# Reading a nanobody interface on a DUF4258 domain-containing protein

How can a binder grip a surface that offers both the edge of a strand and helices bearing charged side chains? A strand edge presents backbone groups for hydrogen bonding, while neighboring acids and bases can attract and repel the same visiting residue. This is the problem posed by a DUF4258 domain-containing protein from Alphaproteobacteria, here faced by a nanobody. All structures and outcomes below are computed, with no affinity measurements behind them.

Target sequence: MEGLFVSAHANARMNQRGIRGEVVEVLFAYGRRERSSGADVYFMDRAARQRVRGAIGAKAYARLEKGLDAYLVVSNDGTLITTAKRLRRFRR

Starting nanobody: QVQLVESGGGLVQAGGSLRLSCAASGITVSSYDMAWYRQDPGKQRALVARILPRGTLIYDDSVKGRFTISRDNAKNTVHLQMNSLKPEDTAVYYCNAYDDDTGENYWGQGTQVTVSS

Predicted complex (target, then binder):
């Protein structure tokens, strides 16, 4: 399974928190992954932002950039556990 | 202009299967959030399943494991495979395309699914 699984409830919570589906997908595809025993955390550091910009181009990146201050928590089976906007960056 | 045309609805006995199809024109299904919604009389439309451009899948809990959303980029279509159907699945099903950049929604005219006990 190459895709991320999201419940309808989690999708509604994303929308309520102002986290676009494109941001979630870009974080999953290009974000820095920090693996743990029960889940992975995906977030944007500088290198990940450069990967996104290189992959989608400067114009698309500029449109998306302000939303990329979010993170994902994904279970080992590929299910989104939570996503939220960051109060502080995990890493610079 | 965007057109979404659903097909594949009908009458089926409980435990049976149906496959809904949504033929799209005016958009590329791989570039939009594509979804199936259902509507019960007197209620608002409710999300059943969604597929995002990079393959993220969203299912309502009541259908997870029974329904599968998929798309065929070559034919520019989206499908909902509905297995192990229950009378509670009876509703009008709508294809939806959502432009995540602009917030615009496009809707089909709907297809009736009726599951007899």
């Amino acid at each position: 399974m190459e895709g991320l699984f999201v419940s309808a409830h989690a999708n509604a919570r994303m929308n309520q928190r102002g986290i676009r589906g494109e941001v979630v997908e870009v974080l999953f595809a290009y974000g820095r992954r920090e693996r743990s025993s029960g889940a992975d955390v995906y977030f944007m550091d500088r290198a990940a932002r450069q990967r996104v910009r290189g992959a989608i181009g400067a114009k698309a990146y500029a449109r998306l950039e302000k939303g990329l201050d979010a993170y994902l928590v994904v279970s080992n089976d590929g299910t989104l556990i939570t996503t939220a906007k960051r109060l502080r960056r995990f890493r610079r | 202009q965007v057109q979404l045309v659903e097909s594949g609805g009908g009458l089926v006995q409980a435990g049976g299967s149906l496959r809904l199809s949504c033929a799209a024109s005016g958009i590329t299904v791989s570039s939009y959030d594509m979804a199936w919604y259902r509507q019960d009389p007197g209620k608002q439309r409710a999300l059943v399943a969604r597929i995002l451009p990079r393959g993220t899948l969203i299912y309502d809990d009541s259908v997870k494991g029974r329904f599968t959303i998929s798309r065929d980029n070559a034919k520019n279509t989206v499908h909902l495979q509905m297995n192990s159907l229950k009378p509670e699945d009876t509703a009008v099903y709508y294809c939806n395309a959502y432009d995540d950049d602009t917030g615009e929604n496009y809707w089909g005219q709907g297809t009736q699914v009726t599951v007899s006990s």

Residues are numbered sequentially, without an antibody numbering scheme. In the starting model, the binder's CDR2 loop runs along the target strand around Phe5 and meets the helix bearing Glu25. Its CDR3 loop faces target Arg20, Glu22 and Arg63.

## Variant 1: isoleucine in place of Pro53, phenylalanine in place of Leu57, tryptophan in place of Asp100

How does the binder fare with larger nonpolar residues in both loops?

Prediction: The modelled interaction gets much weaker, and no reliable complex emerges. Originally, binder Pro53 only grazes target Glu25, binder Leu57 rests against target Phe5, and binder Asp100 forms a salt bridge with target Arg20. Tryptophan cannot supply that charge, but the edits cannot be judged separately. The starting design stays.

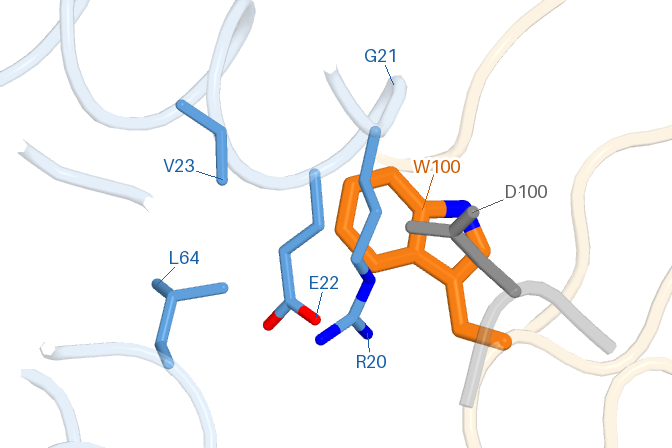
Tryptophan in place of Asp100, laid onto the earlier pose near target Arg20, Gly21 and Glu22, with the old side chain gray, the new one orange and target residues blue. Each close-up shows one of several predicted models, with close polar atoms joined by dashes; the text follows the consensus of the predictions, so the two can differ.

## Variant 2: histidine in place of Asp101

What follows from exchanging this CDR3 acid for a polar ring?

Prediction: The edit is computed to be favorable. Binder Asp101 forms salt bridges with target Arg20 and Arg63 but sits near the like-charged Glu22. Histidine gives up the bridges, hydrogen-bonds to Glu22 and Arg63, and stays against Arg63. Relief from repulsion may outweigh the loss in this setting. His101 joins the best design so far.

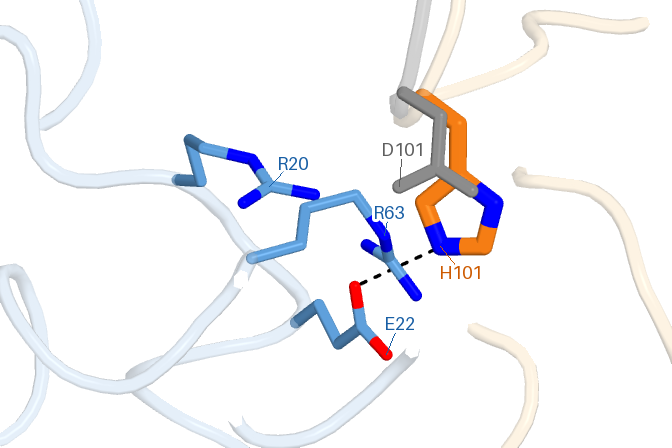
Histidine in place of Asp101, with target Arg20, Glu22 and Arg63.

## Variant 3: glutamate in place of Asp100

Does a longer acid at this CDR3 position matter?

Prediction: Computed binding is about the same. Glutamate lies against target Arg20 but lacks aspartate's salt bridge to it. Both acids hydrogen-bond to the backbone of target Glu22 and sit near its negative charge. Added contact may offset the lost bridge, and Asp100 stays.

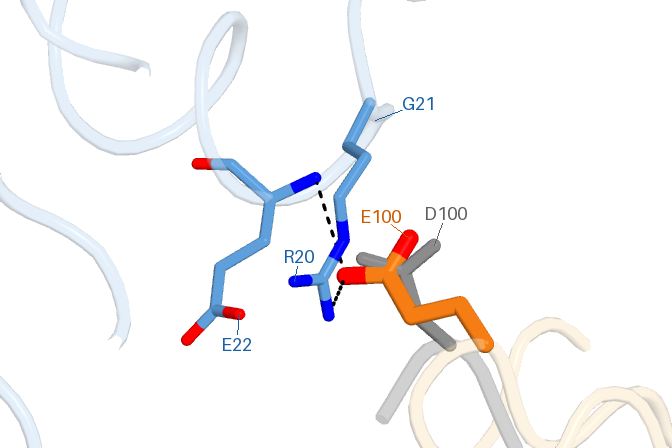
Glutamate in place of Asp100, with target Arg20, Gly21 and Glu22.

## Variant 4: leucine in place of Tyr59

What happens when this CDR2 position loses its aromatic ring?

Prediction: The modelled interaction hardly changes. Binder Tyr59 pairs with the backbone of target Ala8. Leucine does so too and adds pairing with target Val6, while binder Thr56 loses contact with Val6. Bonding through the backbone probably explains the tolerance. Tyr59 is retained.

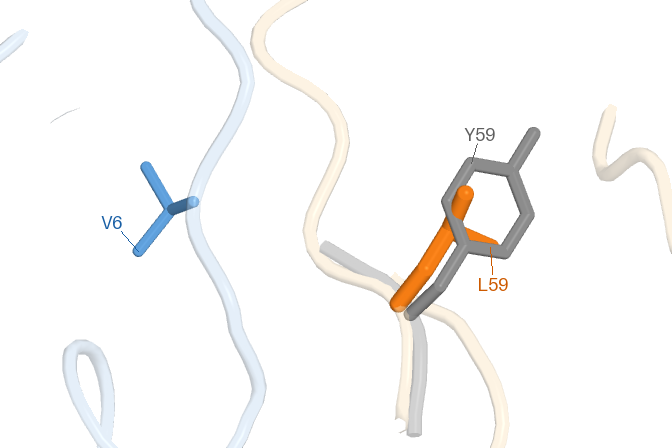
Leucine in place of Tyr59, with target Val6.

## Variant 5: phenylalanine in place of Leu52, asparagine in place of Arg54, leucine in place of Tyr59

How do these CDR2 edits work together?

Prediction: The combination is computed to be strongly unfavorable, leaving the binder without a dependable placement. Beforehand, binder Leu52 lies against target Gly21 and Glu25, and binder Arg54 also contacts Glu25. Since leucine at binder position 59 is tolerated alone, suspicion falls on the other edits, without singling out either. None is kept.

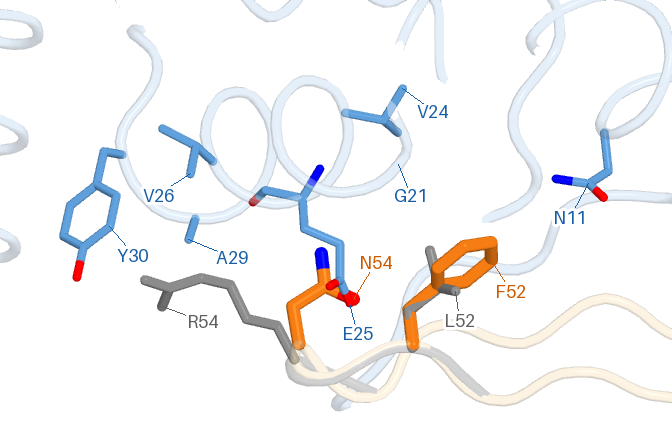
Asparagine in place of Arg54 and phenylalanine in place of Leu52, laid onto the earlier pose near target Gly21, Glu25 and Val26.

## Variant 6: valine in place of Thr56

What does swapping a hydroxyl for a methyl do in CDR2?

Prediction: The modelled interaction gets weaker. Valine preserves threonine's contacts with target Leu4, Val6 and Glu25, including the backbone hydrogen bond, but loses the side-chain hydrogen bond to Glu25. Binder Asp100 also loses its bond to the backbone of target Glu22. Binder Arg54 gains a salt bridge with Glu22 and binder Tyr59 reaches target Phe5, apparently too little compensation here. Thr56 stays.

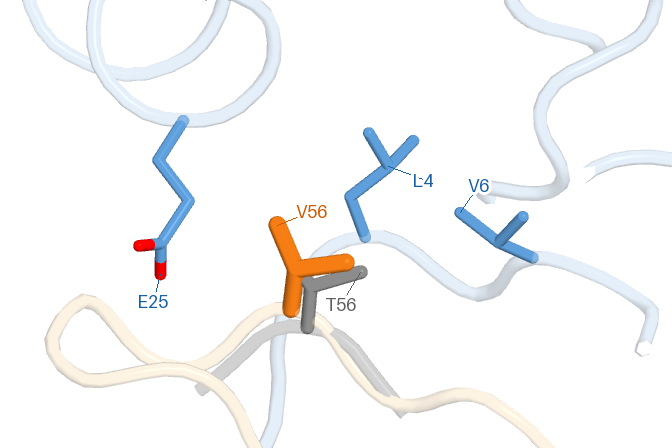
Valine in place of Thr56, with target Leu4, Val6 and Glu25.

## Variant 7: histidine in place of Arg54

How does a shorter, weaker base perform in CDR2?

Prediction: Computed binding falls sharply, and the complex becomes uncertain. Binder Arg54 lies against target Glu25 and hydrogen-bonds to it through the backbone. Histidine has the same backbone, so arginine's reach or positive charge near the target's acids is probably what is missed. Arg54 is retained.

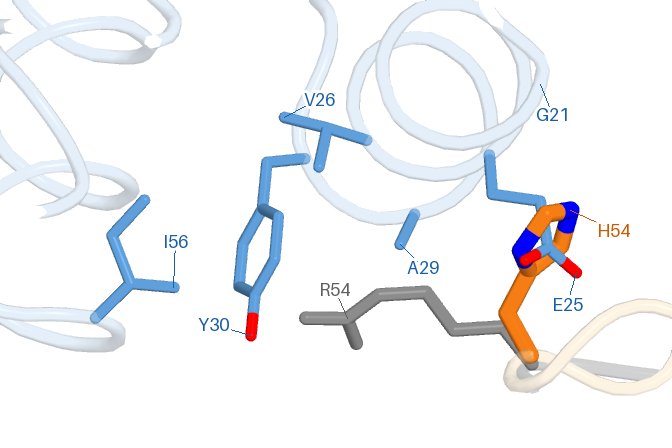
Histidine in place of Arg54, laid onto the earlier pose near target Glu25, Val26 and Tyr30.

## Variant 8: serine in place of Gly55

What comes of adding a small side chain to this CDR2 position?

Prediction: The edit is computed to be roughly neutral. Serine keeps glycine's backbone hydrogen bond to target Glu25 and adds no contact, suggesting spare room but little to gain. Gly55 stays.

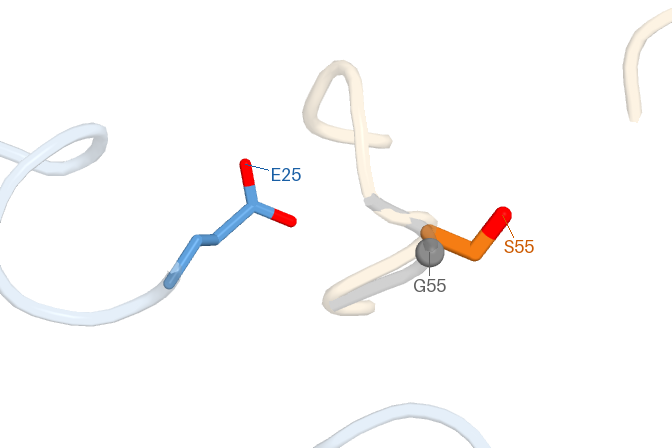
Serine in place of Gly55, with target Glu25.

## Variant 9: tyrosine in place of Arg54, asparagine in place of Leu57, valine in place of Ile58

How does the binder respond to this reworking of CDR2?

Prediction: The modelled interaction gets far weaker, with no trustworthy arrangement of the partners. The edits remove the binder's positive charge beside target Glu25, put a polar group where leucine meets target Phe5, and shorten the side chain touching target Val6, Ala8 and Asn11. Their shares in the outcome are unknown, and all are dropped.

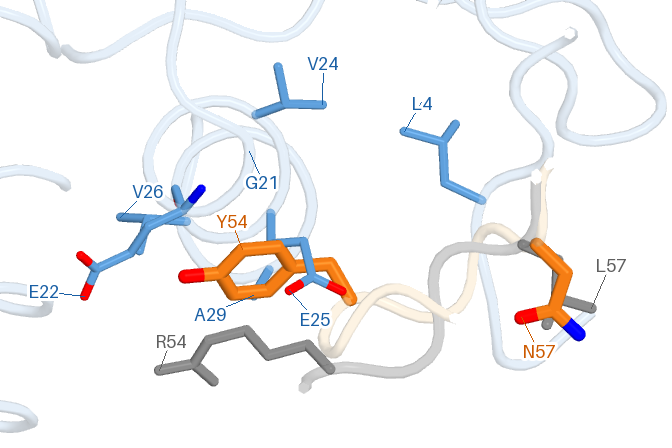
Tyrosine in place of Arg54 and asparagine in place of Leu57, laid onto the earlier pose near target Leu4, Glu22 and Glu25.

## Variant 10: methionine in place of Ile58

Are these nonpolar residues interchangeable in CDR2?

Prediction: Methionine is computed to be highly unfavorable, and the binder's position is left in doubt. Binder Ile58 nestles against target Val6, Ala8 and Asn11. Branching next to the backbone favors a strand conformation, so the longer, more flexible methionine may suit both the strand and the space less well. Ile58 stays.

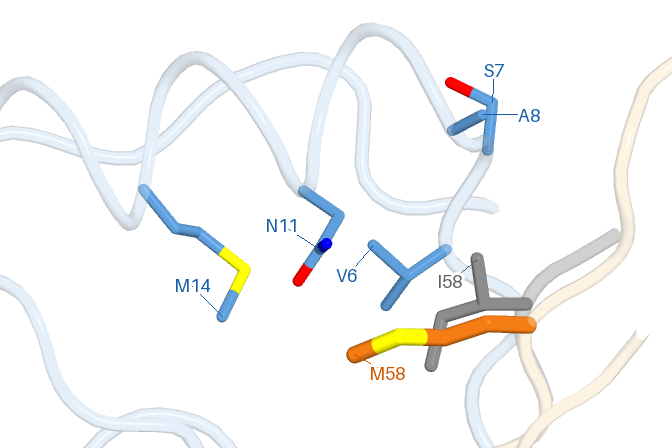
Methionine in place of Ile58, with target Val6, Ala8 and Asn11.

## Variant 11: asparagine in place of Asp100

What happens when this CDR3 residue keeps its shape but loses its charge?

Prediction: The modelled interaction weakens greatly, and no convincing complex forms. Asparagine would avoid repelling target Glu22 but cannot replace aspartate's salt bridge with target Arg20. Glutamate is tolerated even without that bridge, which points to negative charge more broadly as the need. Asp100 is retained.

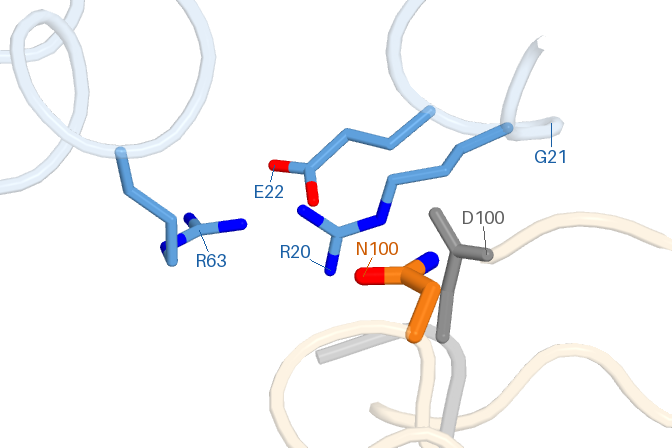
Asparagine in place of Asp100, with target Arg20, Glu22 and Arg63.

## Variant 12: aspartate in place of Thr56, arginine in place of Leu57, leucine in place of Asp100

What does redistributing charge across the loops do?

Prediction: Together the edits are computed to be very unfavorable, yielding no reliable binding geometry. They put an acid beside target Glu25, replace the leucine against target Phe5 with a charged residue, and remove the partner of target Arg20. Any could contribute. The best design so far is unchanged.

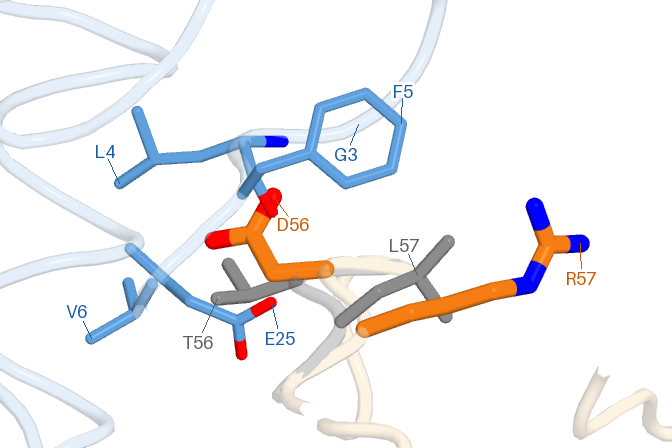
Aspartate in place of Thr56 and arginine in place of Leu57, laid onto the earlier pose near target Leu4, Phe5 and Glu25.

## Variant 13: valine in place of Thr56, valine in place of Ile58, aspartate in place of His101

How do valines in CDR2 combine with the original CDR3 acid?

Prediction: The modelled interaction gets stronger. Binder Val56 touches target Leu4 and Glu25 but loses threonine's Val6 contact and side-chain hydrogen bond. Binder Val58 keeps target Val6 and Asn11 while releasing Ala8. Binder Asp101 trades histidine's hydrogen bonds for salt bridges with target Arg20 and Arg63, despite nearby Glu22, and binder Arg54 gains a salt bridge with Glu22.

In earlier comparisons the predictions prefer Thr56 and His101, so context evidently matters and no single edit earns the credit. All three are carried forward.

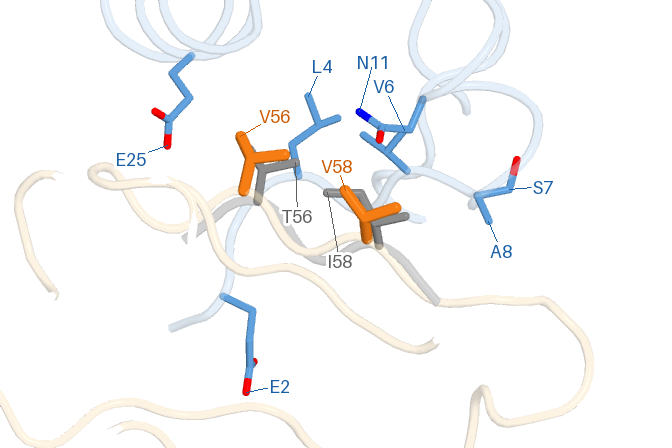
Valine in place of Thr56 and of Ile58, with target Leu4, Val6, Asn11 and Glu25.

## Variant 14: leucine in place of Arg54

How does a nonpolar residue fare at this CDR2 position?

Prediction: Computed binding drops steeply, with no settled placement for the binder. Leucine might imitate arginine's contact with target Glu25 but cannot form its salt bridge with target Glu22. As with histidine, lost length and charge are plausible causes. Arg54 stays.

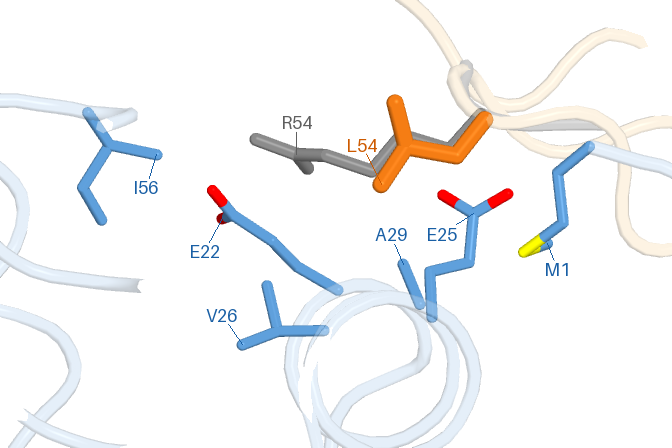
Leucine in place of Arg54, with target Glu22, Glu25 and Val26.

## Variant 15: valine in place of Leu52

What is the effect of shortening this CDR2 side chain?

Prediction: The edit is computed to be strongly unfavorable, and the complex is poorly defined. Binder Leu52 covers target Gly21 and Glu25. Glycine leaves the helix surface exposed, and valine may be too short to reach it. Leu52 is retained.

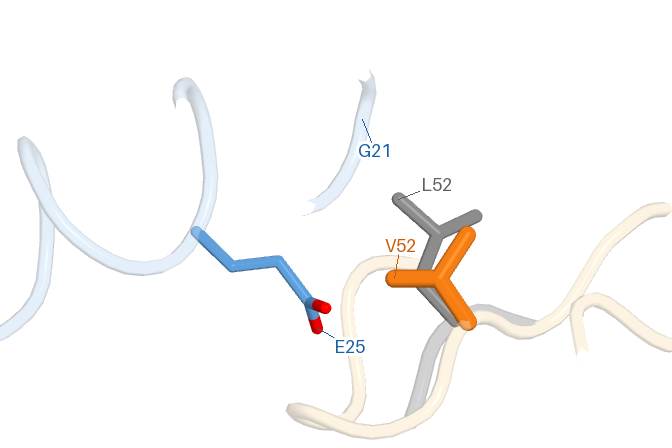
Valine in place of Leu52, laid onto the earlier pose near target Gly21 and Glu25.

## Variant 16: glutamate in place of Asp100

What does the longer CDR3 acid do in the current background?

Prediction: This time the modelled interaction gets stronger. Glutamate keeps the salt bridge with target Arg20, rests against that residue, and hydrogen-bonds to the backbone of target Gly21 as well as Glu22. It also escapes the close approach to Glu22's charge, while binder Arg54 gains contact with target Val26. The extra length seems useful in these surroundings, and Glu100 is kept.

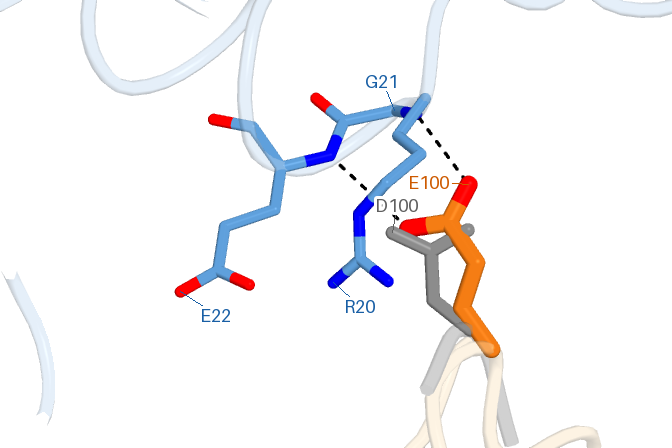
Glutamate in place of Asp100, with target Arg20, Gly21 and Glu22.

## What this target wants from a binder

Variant 16 is the best design overall, with a confidently modelled interface and predicted binding far better than at the start. It carries valine in place of Thr56, valine in place of Ile58 and glutamate in place of Asp100.

Final nanobody: QVQLVESGGGLVQAGGSLRLSCAASGITVSSYDMAWYRQDPGKQRALVARILPRGVLVYDDSVKGRFTISRDNAKNTVHLQMNSLKPEDTAVYYCNAYDEDTGENYWGQGTQVTVSS

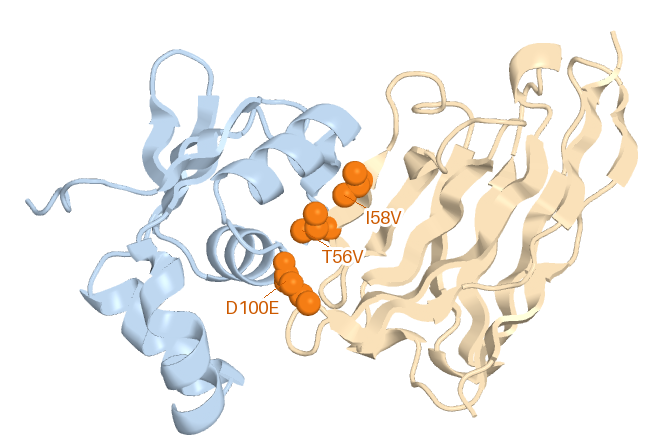
The whole final complex, with the target pale blue, the binder pale orange and side chains that differ from the start as orange spheres.

The predictions favor a CDR2 that pairs with the backbone of target Leu4, Val6 and Ala8 through binder Leu57 and Tyr59, with a compact branched residue at binder position 58. Against the target helix, they favor leucine at binder position 52 and arginine at 54. Binder positions 55 and 59 tolerate serine and leucine respectively, while valine at 56 is supported only in combination.

In CDR3, they favor an acid at binder position 100, facing target Arg20 and the backbone of Gly21 and Glu22, with glutamate preferred in the final setting. The choice between aspartate and histidine at 101 appears to depend on the other residues. The clearest things to avoid in the binder are shortening Leu52, replacing Arg54, putting methionine at 58 and removing the charge at 100.